User: A lone histidine sits among the hydrophobic side chains of a site on the ATP synthase F1 delta/epsilon subunit N-terminal domain-containing protein from Candidatus Saccharibacteria. What suits this surface?

The target: MVAEDVAPPETEAPAEQAQTHGGKPTVACKVYAPFKVYFEGEAYSVSAVNATGPFDILPKHHNFLCMLVPCNLKIESPDGEKIIKIHRALMHVKANRIVVFMDV

The starting nanobody, numbered sequentially along its chain: EVKLVESGGGLVQPGGSLRLSCAASGFTSPILYMAWYRQTPGKQRDLVADILPSGTTYYGDSVKGRFTISRDNTKNTVYLQMNSLKPEDTAVYYCTAISLDESSGDDFVNSWGQGTQVTVSS

Here is the predicted structure of the unmutated complex.
């Protein structure tokens, strides 16, 4: 059948929903509780803690759902570092979006 | 419309058992989190137990070892088996669920039931 070496480059797949700020990749991030949004914007990274320990999420991370344990959720954004104190939260990660729902 | 309906509450003697059920309906996206909370008059709702689709569970310290949460993902139903009940377990028990709203960029939607009364007294 068709030789794979003649296939078009696969470089365009990341660009379909790729977000950048000044050429640096970002991911859309929202952190909120009922009736209050603590952060909504682009992030270079999000750092948190779950039952298995500390972890970081970068843009294009695999789909991921977890419960956060008490920690300081750290967001590195183009507007600077944001820190949000978490007691418990549900975190859902997709390649181009991170949503954290607090007060669970 | 989204609904959560609790059942199985009632009056029981100390040391007895009850099984609560919560049936979820009207959800158009997968439910990612289900939990039982309880509330006594004048106090905040306290988390009793929760469960993720993977089966990962969490229990409040006061119920750990006595209560068991389980989930039937095919029916969107969560259960709370309550054993060795104590007067301190007397409360209104609420079911809650969290799902995604894909039309709003995957925001979480949190829904609550109306509650079922559990009374433990001799």
């Amino acid at each position: 059948m068709v030789a794979e070496d003649v296939a078009p480059p696969e470089t365009e797949a990341p660009a379909e929903q790729a977000q950048t700020h000044g050429g640096k990749p970002t991911v859309a991030c929202k952190v909120y509780a009922p009736f209050k949004v603590y952060f909504e914007g682009e992030a270079y990274s999000v750092s948190a803690v779950n039952a298995t320990g500390p972890f970081d999420i970068l843009p294009k991370h695999h789909n991921f759902l977890c419960m956060l344990v008490p920690c300081n959720l750290k967001i590195e954004s183009p507007d600077g570092e944001k820190i949000i104190k978490i007691h418990r939260a549900l975190m859902h990660v997709k390649a181009n979006r991170i949503v954290v729902f607090m007060d669970v | 419309e989204v609904k959560l309906v609790e059942s199985g509450g009632g009056l029981v003697q100390p040391g007895g058992s009850l099984r609560l059920s919560c049936a979820a309906s009207g959800f158009t996206s997968p439910i990612l989190y289900m939990a039982w909370y309880r509330q006594t008059p004048g106090k905040q709702r306290d988390l009793v137990a929760d469960i993720l689709p993977s089966g990962t569970t969490y229990y409040g310290d006061s119920v750990k070892g006595r209560f068991t949460i389980s989930r039937d993902n095919t029916k969107n139903t969560v259960y709370l088996q309550m054993n060795s009940l104590k007067p301190e377990d007397t409360a209104v028990y609420y079911c809650t669920a969290i799902s995604l709203d894909e039309s709003s960029g995957d925001d979480f939607v949190n829904s609550w039931g109306q509650g079922t009364q559990v009374t433990v007294s001799s």

Advisor: The structures and binding effects here are all computed predictions, with no laboratory measurement behind them. The binder's CDR3 sets I98, L100 and F108 against the target's L90, H92, V99 and F101, with aspartates facing nearby basic residues. CDR1 covers target L65 and M67, while CDR2 meets target R88.

User: What does L52M/D106M/F108W do?

Advisor: It is predicted to be neutral, so the starting design remains the baseline. M52 gains packing on target L65, C66 and L90, and M106 trades a salt bridge to target K94 for packing nearby. W108 leaves target L90, H92 and V99. Gains and losses may cancel.

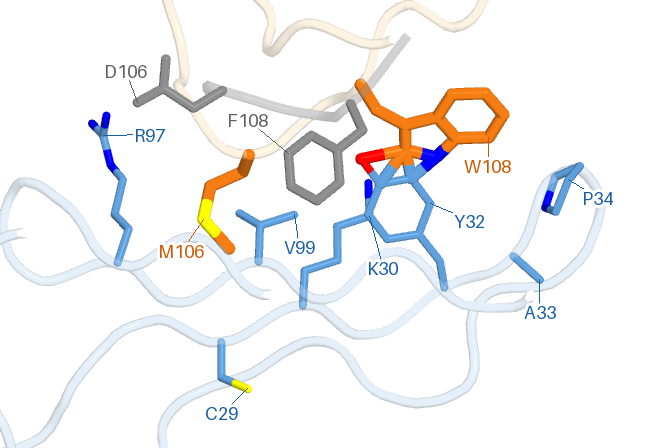
F108W and D106M near target K30, Y32 and R97, with old side chains gray, new ones orange and target residues blue. Throughout, dashed lines are the polar contacts of just the one model drawn; the discussion ignores those that don't recur across predictions.

User: And L52M/S104D?

Advisor: The modelled interaction gets stronger, making this the baseline. In CDR2, leucine only grazes the target, whereas flexible methionine settles against its L65, C66 and L90. D104 finds no lasting partner, so methionine is the likelier contributor, though this round doesn't separate them.

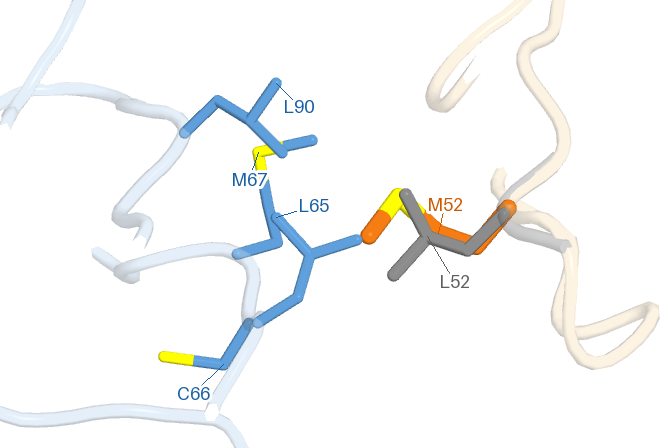
L52M beside target L65, C66, M67 and L90.

User: How does P53L/T57I fare?

Advisor: The pair is predicted to be deleterious. Binder P53 rests on target L65, a contact leucine gives up, while position 57 makes no steady contact either way. Either substitution could be responsible.

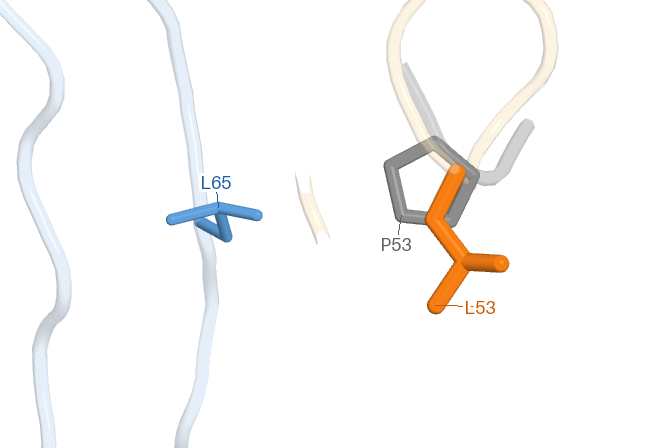
P53L beside target L65.

User: What about M52L/P53L/L100F?

Advisor: The modelled interaction gets weaker. L52 reaches target M67 in place of L65, C66 and L90, and L53 again loses L65. F100 meets target H92 just as leucine does, so reduced CDR2 packing is a plausible cause.

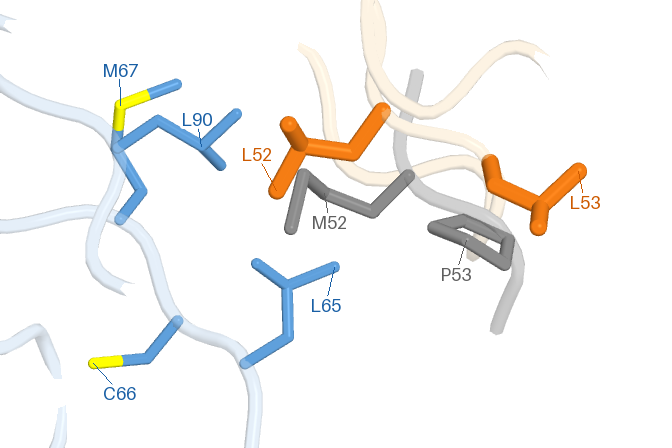
M52L and P53L near target L65, M67 and L90.

User: And P53M/F108R?

Advisor: This is predicted to be strongly deleterious. No reliable arrangement of the complex emerges, so new contacts can't be read. Binder F108 normally lies on target L90, V99 and F101, where burying a charge would probably be costly.

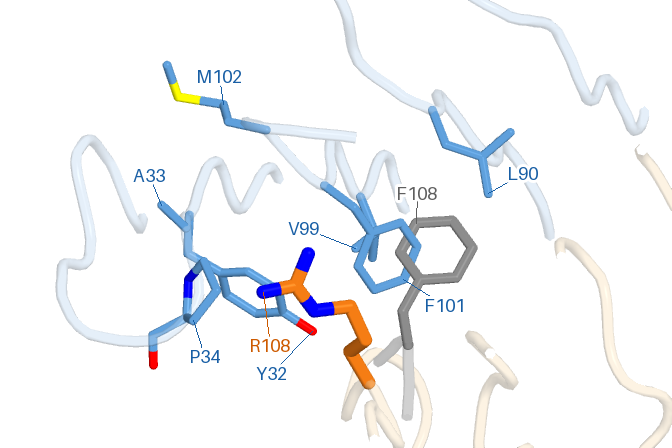
F108R with target Y32, L90, V99 and F101.

User: What happens with L32W/Y33F/F108Y?

Advisor: The modelled interaction gets much weaker, and the binder again can't be placed with confidence. The original residues all touch hydrophobic target side chains, including L65, M67 and F101. Added bulk or a buried hydroxyl might interfere, but the cause is unresolved.

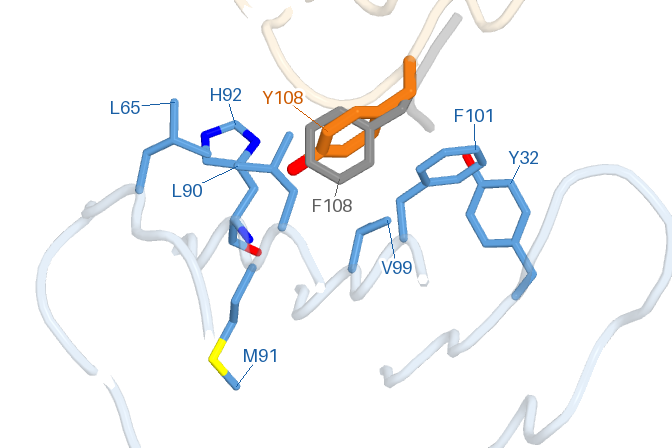
F108Y with target L90, H92 and F101.

User: How about Y33F/D50L/Y58F?

Advisor: It is predicted to be strongly deleterious. L50 and F58 turn from target R88 to M67, removing the binder's D50 salt bridge, and M52 loses target L90. Hydrophobic packing seems a poor replacement for that charge pair.

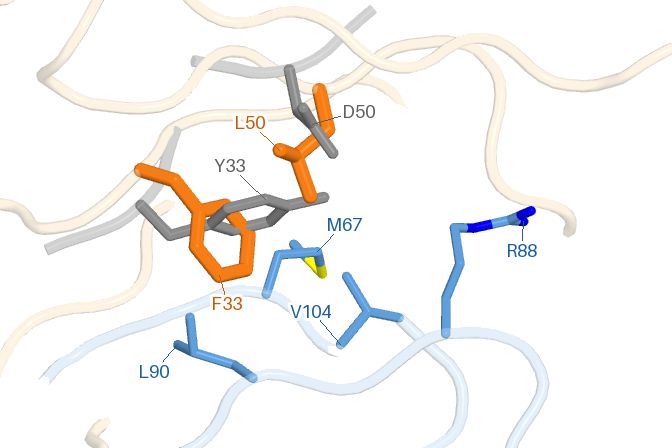
Y33F and D50L near target M67, R88 and V104.

User: And Y33K/D50S/L100F?

Advisor: Here the modelled interaction gets much weaker. Short, uncharged S50 cannot keep the bridge to target R88, and K33 lacks tyrosine's packing on target M67 and V104. F100 adds target L65, but M52 loses both L65 and L90.

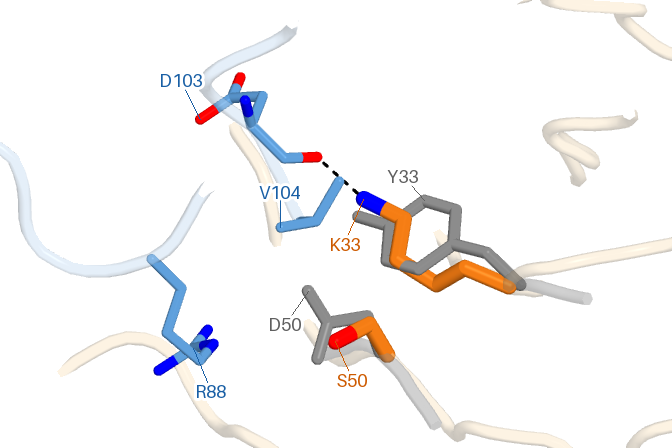
Y33K and D50S near target R88, D103 and V104, with the old binder overlaid on the new pose.

User: What does L32V/F108M do?

Advisor: It is predicted to be beneficial and becomes the baseline. The binder's smaller V32 still reaches target L65. M108 preserves phenylalanine's packing and backbone hydrogen bond to target Y32, suggesting that a ring is optional there. D106 adds packing on target H92, but the contacts don't clearly explain the gain.

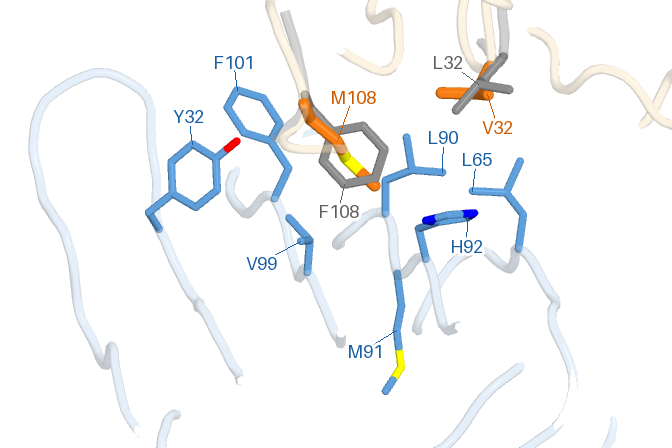
F108M and L32V with target L65, H92 and F101.

User: And P53V/D106E/D107Y?

Advisor: The modelled interaction gets weaker. E106 keeps its charge but loses the bridge to target K94, so length may matter. Y107 exchanges bridges to target K30 and R97 for packing on R97 and V99, while V53 leaves target L65.

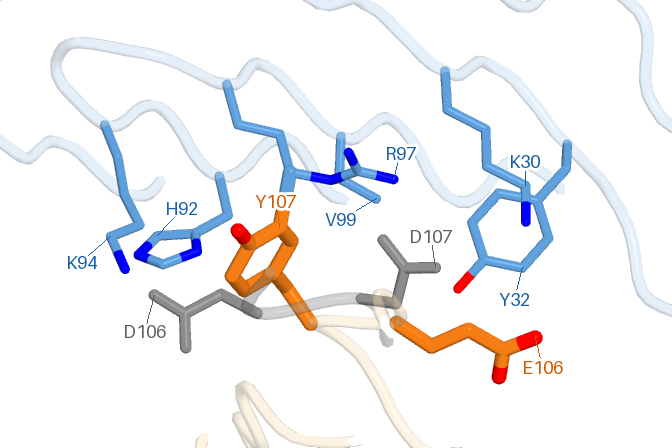
D107Y and D106E near target K30, K94 and R97.

User: What about Y33R/M108F/N110Q?

Advisor: The set is predicted to be neutral, leaving the baseline unchanged. R33 retains packing on target M67 and L90 and pairs with D103, but its closeness to the target's positive R88 may offset that. F108 occupies methionine's patch, and Q110, like asparagine, only brushes target F101.

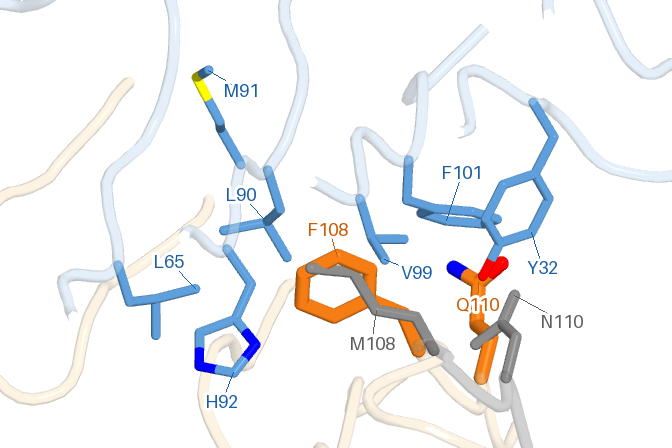
M108F and N110Q with target L90, H92 and F101.

User: How does T57I/D106G fare?

Advisor: The modelled interaction gets much weaker. Position 57 still has no steady partner, whereas glycine removes the bridge to target K94, and neighboring D107 loses its bridge to target K30. Glycine may also loosen CDR3.

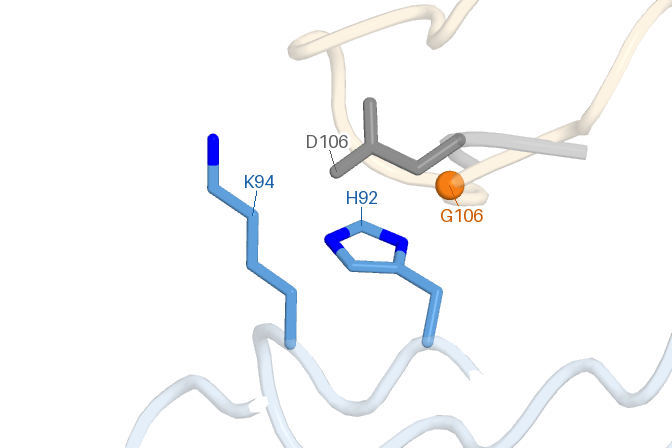
D106G beside target H92 and K94.

User: And P53N/G105A?

Advisor: This pair is predicted to be deleterious. A105 gains a backbone hydrogen bond to target R97, but N53 scarcely reaches target L65, and D106 loses target H92 and K94. Those losses apparently outweigh the new bond.

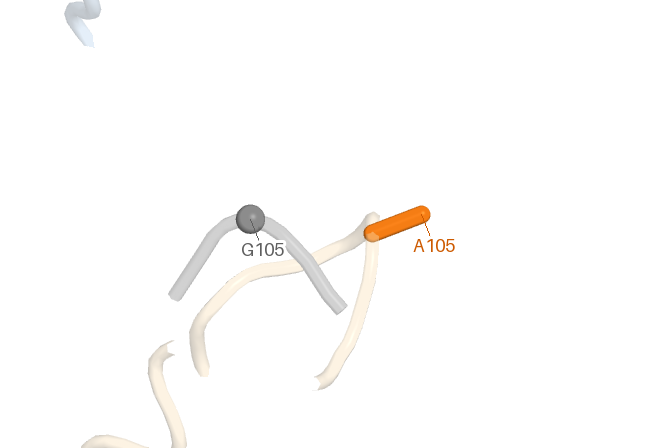
G105A, with the old binder overlaid on the new pose and no target residue near enough to draw.

User: What happens with D50Q/M108N/N110W?

Advisor: The result is predicted to be strongly deleterious. Q50 loses the bridge to target R88, and polar N108 largely withdraws from the hydrophobic patch. The binder shifts, and W110's packing on target A33, P34, F101 and V104 appears unable to compensate.

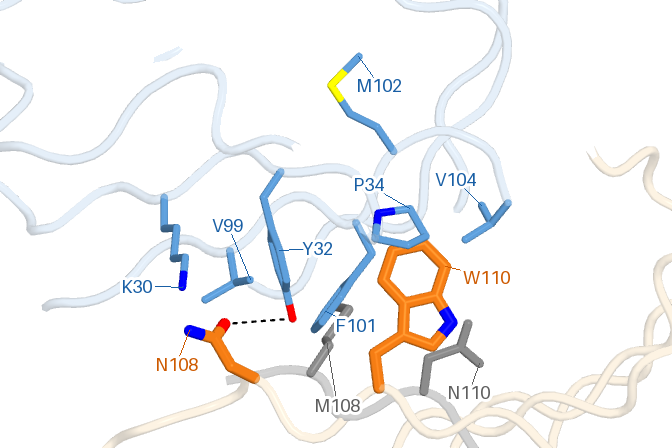
M108N and N110W near target P34, V99 and F101.

User: And Y33W/G105Q/M108T?

Advisor: The modelled interaction gets much weaker, with no trustworthy placement to inspect. Threonine may be too short and polar for the patch around target F101, though the bulkier residues at binder positions 33 and 105 could also contribute.

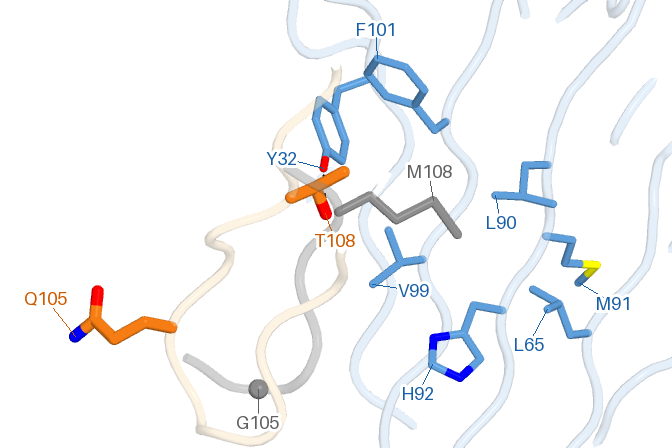
M108T and G105Q with target H92, V99 and F101.

User: What does Y58F/I98V do?

Advisor: It is predicted to be deleterious. F58 still lies against target R88, and V98 against target L90 and F101, so the contacts don't explain it. Losing a hydroxyl and shortening a side chain might make the fit less snug.

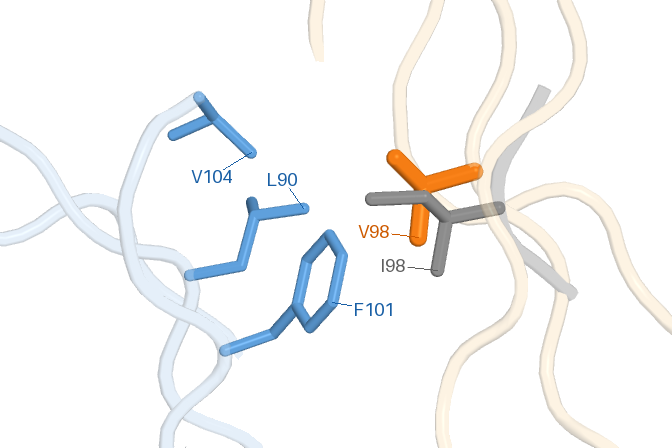
I98V beside target L90, F101 and V104.

User: How about P53L/G105S/M108F?

Advisor: The modelled interaction gets stronger, and all three enter the baseline. S105 makes a backbone hydrogen bond to target R97, and F108 extends its packing to target L65. D106 takes over the backbone bond to target Y32 and pairs with K30, while binder E102 reaches target H92. L53 has no steady contact, so the rearranged CDR3 contacts may explain the gain, though no substitution is isolated.

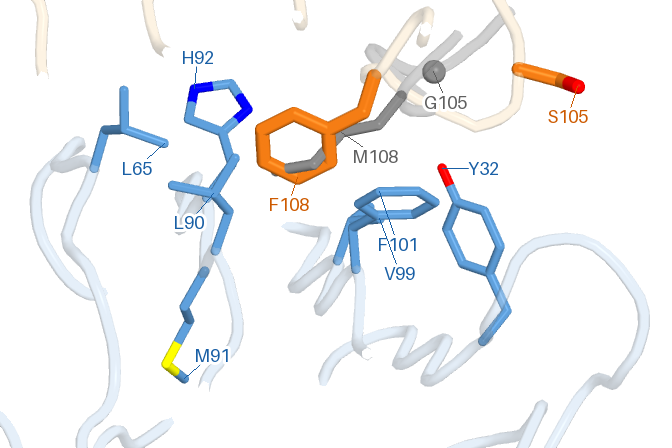
M108F and G105S with target Y32, L65, H92 and F101.

User: And M52S/D107L?

Advisor: Together they are predicted to be strongly deleterious. S52 loses methionine's contact with target L90. L107 still touches target V99 but cannot supply the hydrogen bond to H92 or the bridge to K94 that aspartate now makes.

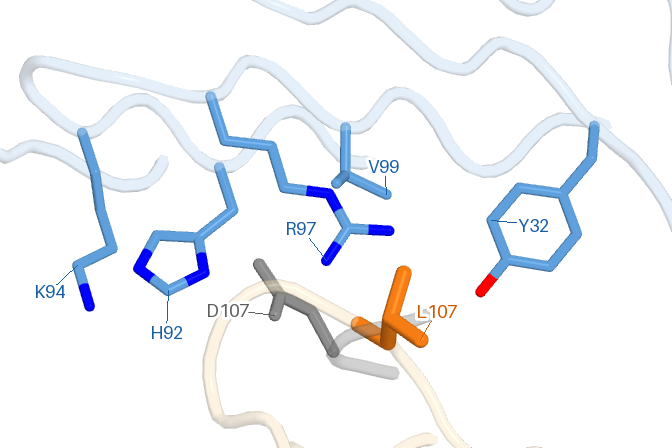
D107L near target H92, K94 and V99.

User: What about L100Q/S105E/D106F?

Advisor: The modelled interaction gets weaker. Q100 largely lets go of target H92, and F106 abandons target K30 and Y32 for packing around H92 and V99. The binder shifts, and a new bridge from E105 to target K94 seems insufficient to compensate.

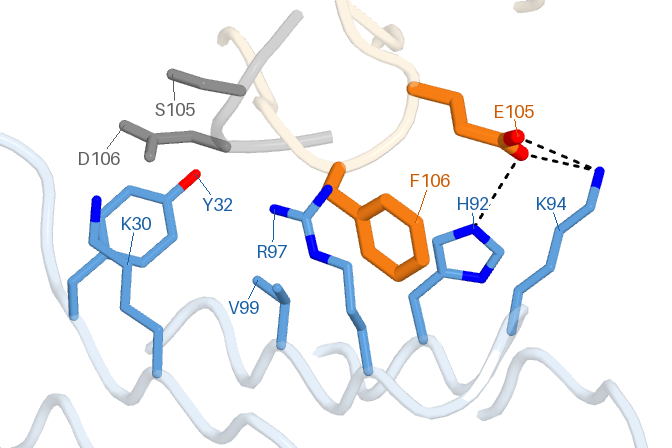
D106F and S105E near target K30, H92 and K94.

User: Which design comes out best overall?

Advisor: The one carrying L32V/L52M/P53L/S104D/G105S, with position 108 back to phenylalanine. Its modelled interaction is much stronger than the starting design's, and confidence in its interface is moderate.

Its sequence: EVKLVESGGGLVQPGGSLRLSCAASGFTSPIVYMAWYRQTPGKQRDLVADIMLSGTTYYGDSVKGRFTISRDNTKNTVYLQMNSLKPEDTAVYYCTAISLDESDSDDFVNSWGQGTQVTVSS

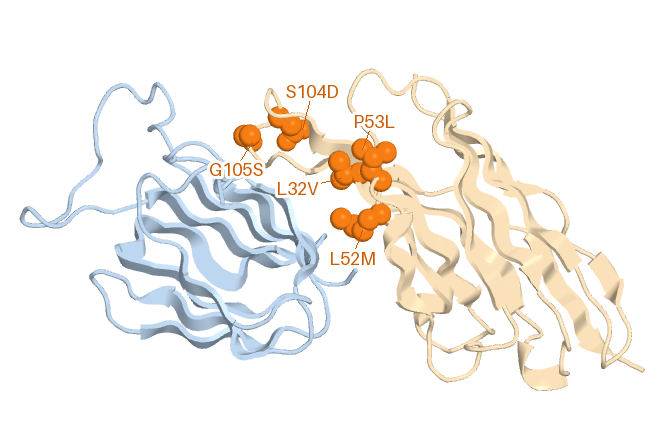
The final complex, with the target pale blue, the binder pale orange and side chains that differ from the start as orange spheres.

User: What does this target want from a binder?

Advisor: The predictions favor a hydrophobic center with acidic edges. At binder position 108, phenylalanine or methionine suits target L90, H92, V99 and F101, supported by binder M52, I98 and L100. In CDR1, V32 covers target L65 and Y33 covers target M67 and V104, though arginine at 33 is tolerated in one combination.

At the edges, they favor binder D50 and Y58 against target R88, and aspartates at 106 and 107 facing target K30 and K94. They disfavor designs with polar or charged residues at 108 or without D50, and usually those that replace either CDR3 aspartate. Since every round combines substitutions, these preferences are inferences that may depend on the neighboring residues.